Mutating a nanobody against the RCK C-terminal domain of PBPRA2144

The starting design is a 112-residue nanobody directed at the RCK C-terminal domain of PBPRA2144, a putative transport protein from Photobacterium profundum. All structures and binding outcomes here come from computation, not from measurement.

Target: KEAEEFEVQNGHKKQNLHTLNVAIRNPNLNGLQLKDVPALAEGDIVCSRLKRGEKLHVPRPDTRIETNDLLHLVGAKHALEKARLVIGE

Starting nanobody: EVQLVESGGGLVQAGGSLRLSCVASGISLENDVLAWYRQPPGNERDWVATIFQEKTAYADSVKGRFTVSRDNAKNTLYLQMNSLEPEDTATYYCWDVDNNIWGQGTLVTVSS

Predicted starting complex, target first:
Amino acid sequence: KEAEEFEVQNGHKKQNLHTLNVAIRNPNLNGLQLKDVPALAEGDIVCSRLKRGEKLHVPRPDTRIETNDLLHLVGAKHALEKARLVIGE
Amino acid sequence: EVQLVESGGGLVQAGGSLRLSCVASGISLENDVLAWYRQPPGNERDWVATIFQEKTAYADSVKGRFTVSRDNAKNTLYLQMNSLEPEDTATYYCWDVDNNIWGQGTLVTVSS
């Protein structure tokens, strides 16, 4: 498994910020721009880093993703869980 | 050497406004996810707002009243707080999510 989940904050309210590292395992996503990935289009998820091989990048909305890229995602826990199911299974 | 320092907190009457600043030294904020959290007295920290590049997000309790922004030239994150309510009373913290560094906090007290 390539996905990692980080618990970075506890709160007593429903809303909290979580982080997740997820590898691109869905071949249908290969070559798409980040802005066009449906599970990431929700306003509460951002992808702050993309690791391809040994190299770490700061992606932009028009950055194209490839199978096995590792994405660092930040957002609400339920949104990240949905995104993981679509992206890395 | 690496620090985030909040300022701008204080005592303000309900309905008032306050702008918080978070200045970074030893790191650049430009390419990081940045967030504001707050800790009401006797409670855990609650998420307030997030900014990354041109995207922002807000907790429901502050939408329409608070605005997060940043000035990359000054390496500074801001939180503009309008229409303040007593329940906004808290210590406010900035957080660089990608470097996992927190500031020391600045106290905001909203009186009725």
């Amino acid at each position: 498994k390539e996905a990692e989940e980080f618990e970075v904050q506890n709160g007593h309210k429903k809303q909290n910020l979580h982080t997740l590292n997820v590898a691109i395992r869905n071949p249908n996503l290969n070559g798409l721009q980040l802005k066009d990935v449906p599970a990431l289009a929700e306003g509460d998820i951002v992808c702050s880093r993309l690791k391809r091989g040994e190299k770490l990048h700061v992606p932009r909305p028009d950055t194209r993703i490839e199978t096995n890229d590792l994405l660092h995602l930040v957002g609400a826990k339920h949104a990240l869980e949905k995104a993981r199911l679509v992206i890395g299974e | 050497e690496v620090q985030l320092v909040e300022s701008g907190g204080g005592l303000v009457q309900a309905g008032g406004s306050l702008r918080l600043s978070c200045v970074a030294s030893g790191i650049s904020l430009e390419n990081d996810v940045l967030a504001w959290y707050r800790q009401p007295p006797g409670n855990e920290r609650d998420w307030v707002a997030t900014i990354f590049q041109e995207k922002t997000a807000y907790a429901d309790s502050v939408k329409g009243r608070f605005t997060v922004s940043r000035d990359n030239a000054k390496n500074t994150l801001y939180l503009q707080m309008n229409s303040l309510e007593p329940e906004d009373t808290a210590t406010y913290y900035c957080w660089d999510v990608d470097n996992n560094i927190w500031g020391q906090g600045t106290l905001v007290t909203v009186s009725s």

Numbering runs sequentially along each chain rather than following an antibody scheme. The nanobody's CDRs sit across the target's strands: V33, F52, K55 and V97 cover target V46, S48 and V74, while N31, D32 and D98 gather around target R49. Framework residues Y37, W47 and D60 hold the target loop from Q15 to L17. Each candidate is compared with the parent sequence, the best design up to that point.

1. V33L/T50V/A57K/D98F ranks far worse. The candidate has no reliable pose, so its new contacts are unknown. In the parent, V33 rests against target V46 and V74, T50 meets target L17, and D98 hydrogen-bonds to target S48. Phenylalanine cannot make that bond, and leucine may crowd position 33, but the effects cannot be separated.

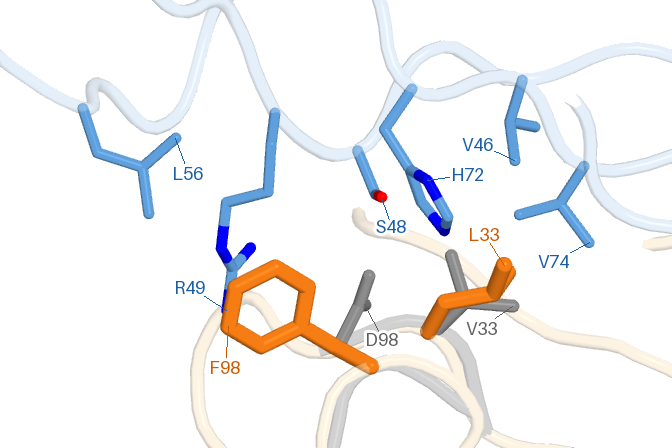
D98F and V33L, laid onto the parent's pose near target V46, S48, R49 and V74, with old side chains gray, new ones orange and target residues blue. Dashes in these pictures mark polar contacts in a single prediction; only those that persist from model to model count as bonds in the text.

2. With A57N/D98L, predicted binding is much weaker, and the placement is uncertain. The nanobody's A57 only grazes target D44, so the likelier cause is replacing the aspartate beside target S48 and R49 with a nonpolar side chain.

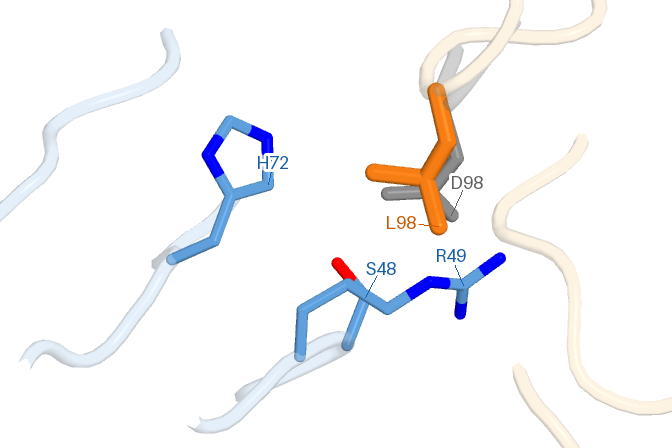
D98L, overlaid on the parent's pose beside target S48, R49 and H72.

3. Computed binding goes down sharply for N31D/V33Y/Y58E. No dependable complex emerges. The nanobody's Y58 has no steady contact to lose, whereas tyrosine at 33 may be too large for the space over target V46 and V74.

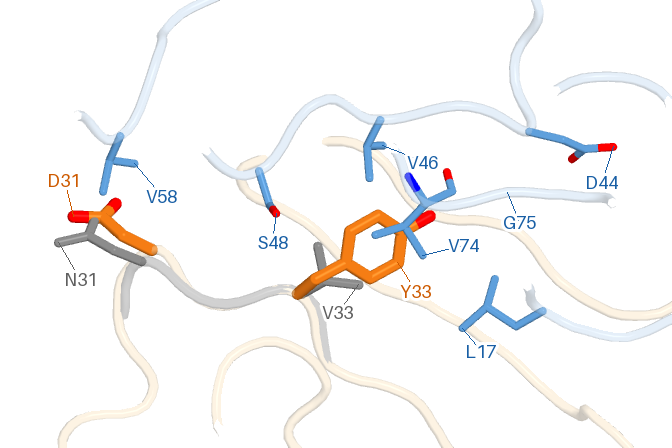
V33Y and N31D, superimposed on the parent's pose near target V46, S48, V58 and V74.

4. D32E/A57E/A59R/D98S underperforms badly in silico and has no trustworthy pose. It lengthens the side chain that forms a salt bridge with target R49 and removes the neighboring acid at 98. It also puts glutamate near target D44, where like charges could repel.

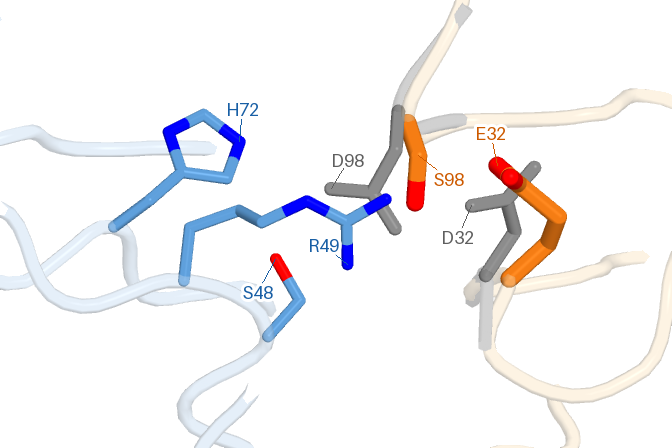
D98S and D32E, set onto the parent's pose by target S48 and R49.

5. N31D/D32N ranks better and becomes the parent sequence. The nanobody's D31 keeps the backbone hydrogen bond to target R49 and the contact with target V58, while N32 replaces a salt bridge to R49 with a hydrogen bond. That salt bridge is evidently dispensable, perhaps because the nanobody's D98 can also pair with the arginine, as it does in this new parent.

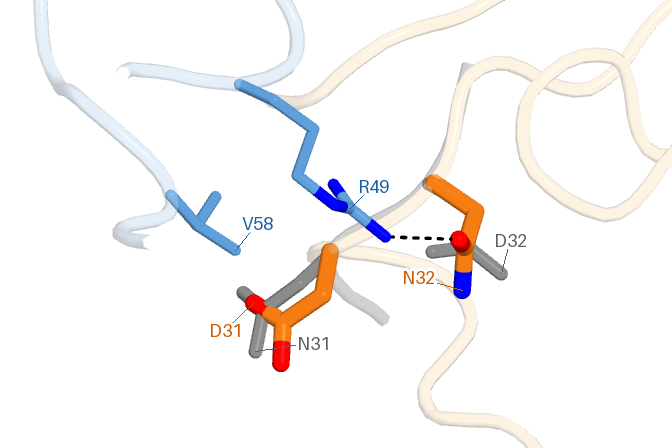
N31D and D32N with target R49 and V58.

6. Predicted affinity decreases greatly with D31Y/V33I/F52P. The model cannot place this candidate with confidence. Proline removes the aromatic ring that covers target V46 and S48 and may distort CDR2, while both CDR1 mutations add bulk.

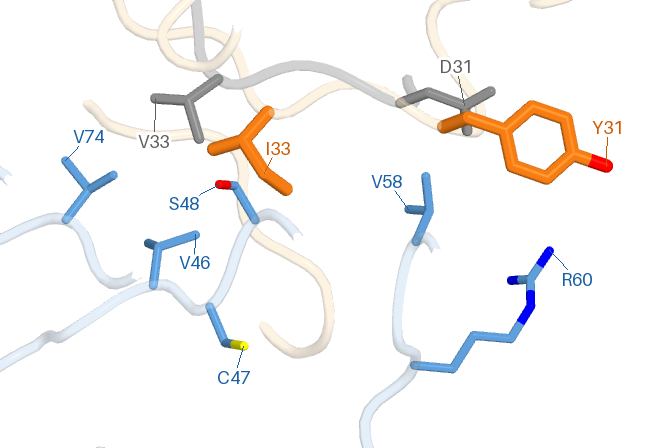
D31Y and V33I near target V46, S48, V58 and V74.

7. For D31S/F52R, computed binding goes far down. The pose is again unreliable. Arginine brings a flexible, charged side chain to the hydrophobic target V46, plausibly a poor substitute for phenylalanine, though serine at 31 may share the cost.

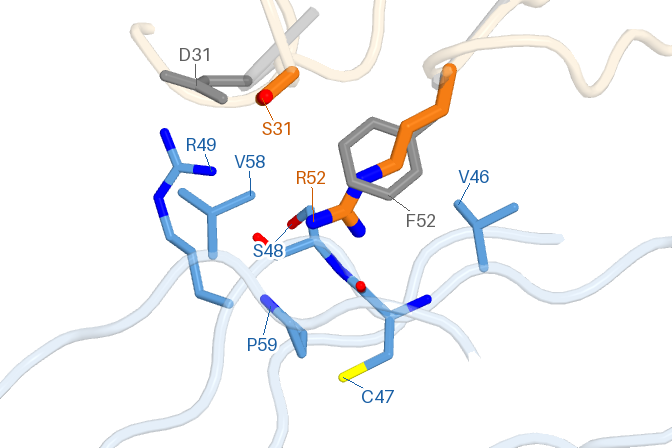
F52R and D31S, laid onto the parent's pose near target V46, S48, R49 and V58.

8. T50I/F52I/K55N ranks much worse. The new residues do find partners: I50 reaches target L17, V46 and V74, I52 adds target V58, and N55 hydrogen-bonds to the backbone of target P59 instead of I45. But the nanobody shifts, and CDR1 loses its bond from N32 to target R49 and its contacts with target V58 and V74. The new contacts apparently do not make up for those displaced.

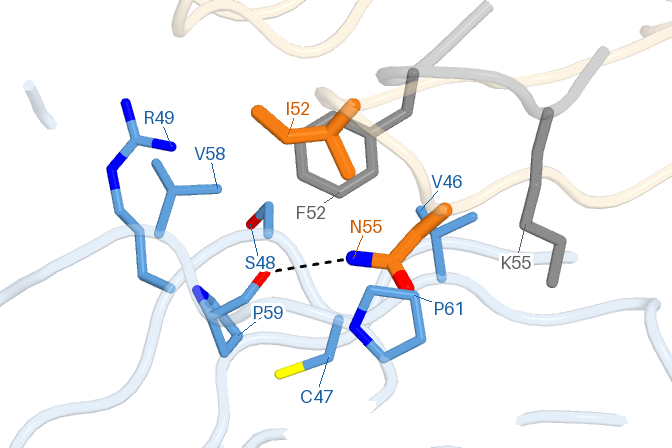
F52I and K55N among target V46, S48, V58, P59 and P61.

9. Predicted binding is far weaker with D31S/Y58A. The nanobody's S31 retains the backbone bond to target R49 but leaves target V58, and the pose moves. The tyrosine removed only brushes target Q15, so these small contact changes hardly explain so large a drop.

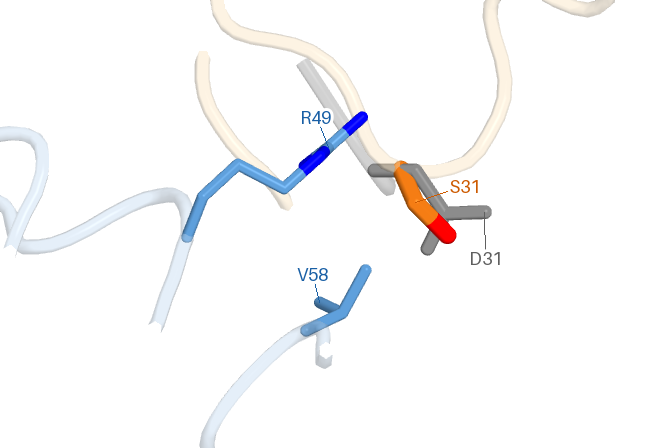
D31S beside target R49 and V58.

10. E30Q/V33L/T50P/D98R underperforms by a wide margin in silico, with no credible pose. Arginine at 98 turns a salt bridge with target R49 into a likely repulsion. Proline at 50 may also disturb the nanobody's backbone, and position 33 is enlarged again.

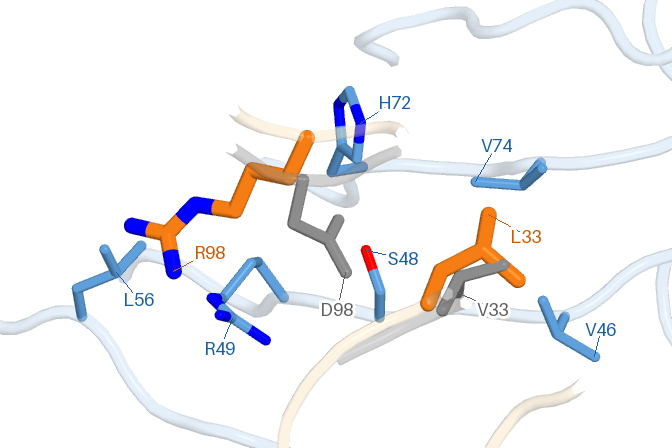
D98R and V33L, overlaid on the parent's pose near target V46, S48, R49 and V74.

11. Predicted affinity increases with T50L/A57F/V97F, which is carried forward. The nanobody's L50 lies against target L17 and V46, where threonine only skims L17. F57 makes new contacts with target L17, D44 and I45, and F97 extends from target V74 to L17 and T19. Burying more hydrophobic surface around target L17 probably outweighs the loss of the nanobody's Y37 hydrogen bonds to target N16 and L17, though no single mutation can be credited.

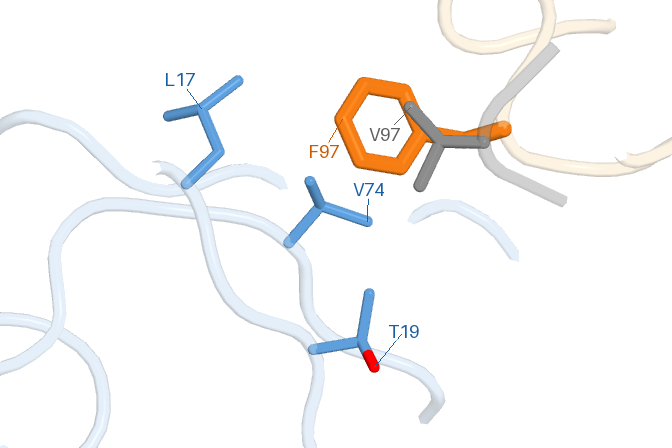
V97F with target L17, T19 and V74.

12. V33L/K55L ranks far worse and yields no convincing pose. In the parent, K55 hydrogen-bonds to the backbone of target A41, G43 and I45, at and just beyond the end of a short helix. Leucine has no amino group to do this, and the extra bulk at 33 may also hurt.

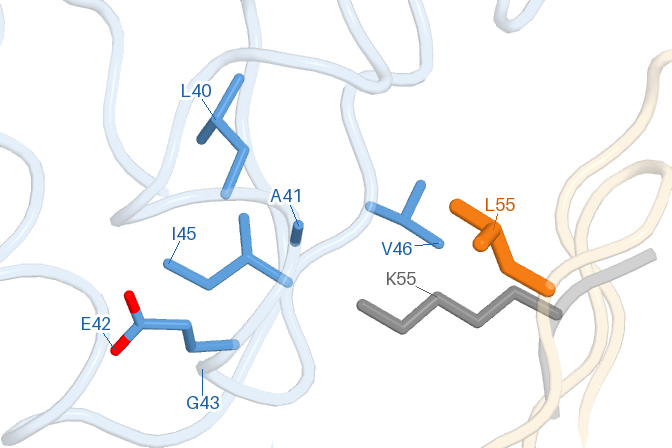
K55L near target L40, A41, G43, I45 and V46.

13. With L50I/A59S, computed binding goes down steeply. Isoleucine keeps target L17 but loses target V46, and the backbone bond between the nanobody's D60 and target Q15 disappears. Branching closer to the backbone may fit this site less well, or serine at 59 may unsettle its neighbor D60.

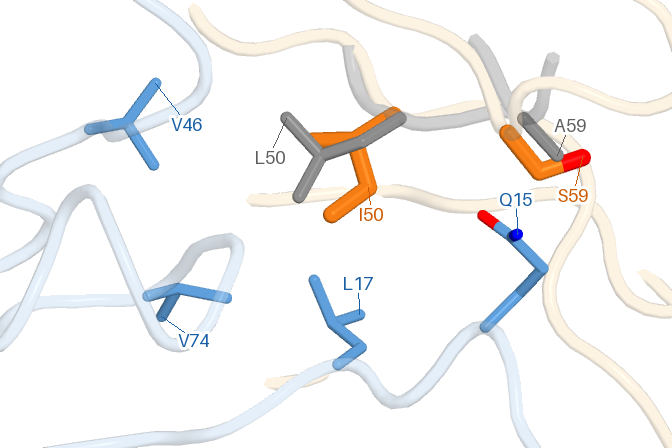
L50I and A59S near target Q15, L17, V46 and V74.

14. D31Y/F57L makes predicted binding much weaker. The nanobody's Y31 preserves the aspartate's contacts, while L57 keeps target D44 and I45 but falls short of L17, suggesting that the ring's reach matters. Elsewhere, despite some new contacts, the nanobody's V33 leaves target V46 and its E44 loses a salt bridge with target K14.

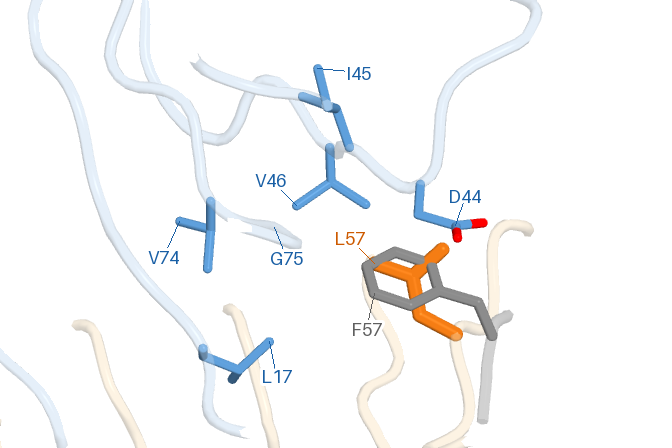
F57L among target L17, D44, I45 and V46.

15. V33A/T56K/F97V/N99E outperforms the parent in silico and replaces it. The nanobody's A33 barely reaches target S48, the restored V97 keeps only target V74, and K56 and E99 have no steady partners. Yet Y37 regains its hydrogen bonds to target N16 and L17, and W47 gains a backbone-to-backbone bond with target Q15. The Y37 bonds vanished as F97 arrived and return as it leaves, hinting that less bulk here lets the framework settle against the target loop.

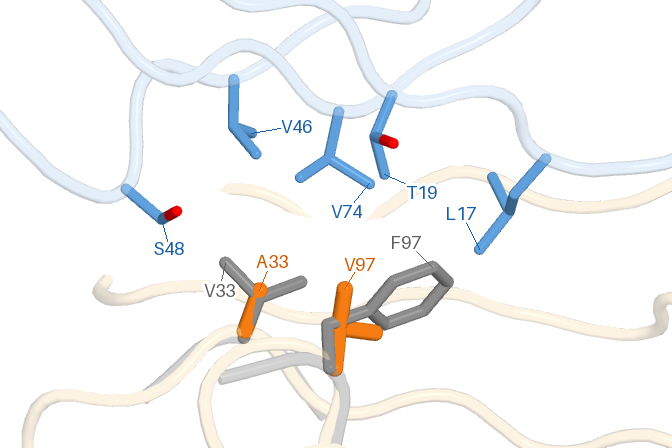
F97V and V33A near target L17, T19, V46, S48 and V74.

16. Predicted affinity decreases sharply for D31S/F52Y. The nanobody's S31 holds the existing contacts, and Y52 adds target C47 and a hydrogen bond to the backbone of target P59. However, K55 loses its bonds to target A41 and G43, and F57 trades target L17 for V46. The added hydroxyl may pull CDR2 out of position, although the serine's effect is not isolated.

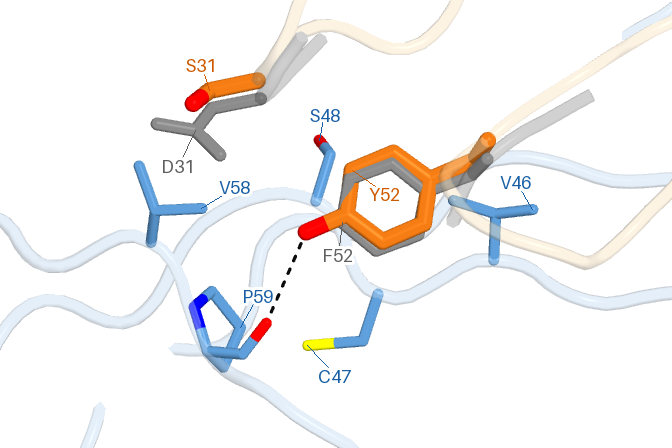
F52Y and D31S near target V46, C47, S48, V58 and P59.

The best design is candidate 15, which carries N31D/D32N/V33A/T50L/T56K/A57F/N99E relative to the start. It ranks far better than the starting design, and its interface is predicted with confidence.

Final nanobody: EVQLVESGGGLVQAGGSLRLSCVASGISLEDNALAWYRQPPGNERDWVALIFQEKKFYADSVKGRFTVSRDNAKNTLYLQMNSLEPEDTATYYCWDVDENIWGQGTLVTVSS

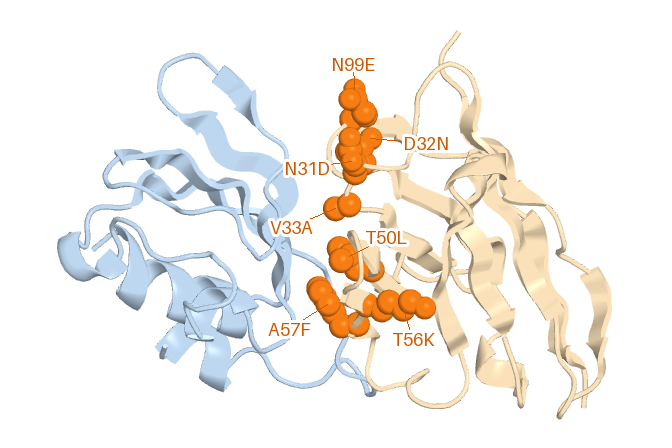
The final complex, with the target pale blue, the nanobody pale orange and the side chains that differ from the start as orange spheres.

Against this target, the predictions favor well-fitted hydrophobic cover for target L17, V46 and V74, supplied by the nanobody's L50, F52, F57 and V97, with a small residue at 33. Around that core they favor polar partners: D31 and N32 by target R49, D98 for target S48 and R49, and Q53 and K55 for the target backbone. The framework's Y37, W47 and D60 complete the interface along target Q15 to L17.

The predictions disfavor enlarging position 33 beyond valine, removing the acid at 98, or replacing F52 or K55. Every candidate making such a change ranks far worse, although each carries other mutations too, so these are patterns rather than isolated effects. A new contact is also worth checking for what it displaces, since some candidates gain hydrogen bonds and still lose predicted affinity.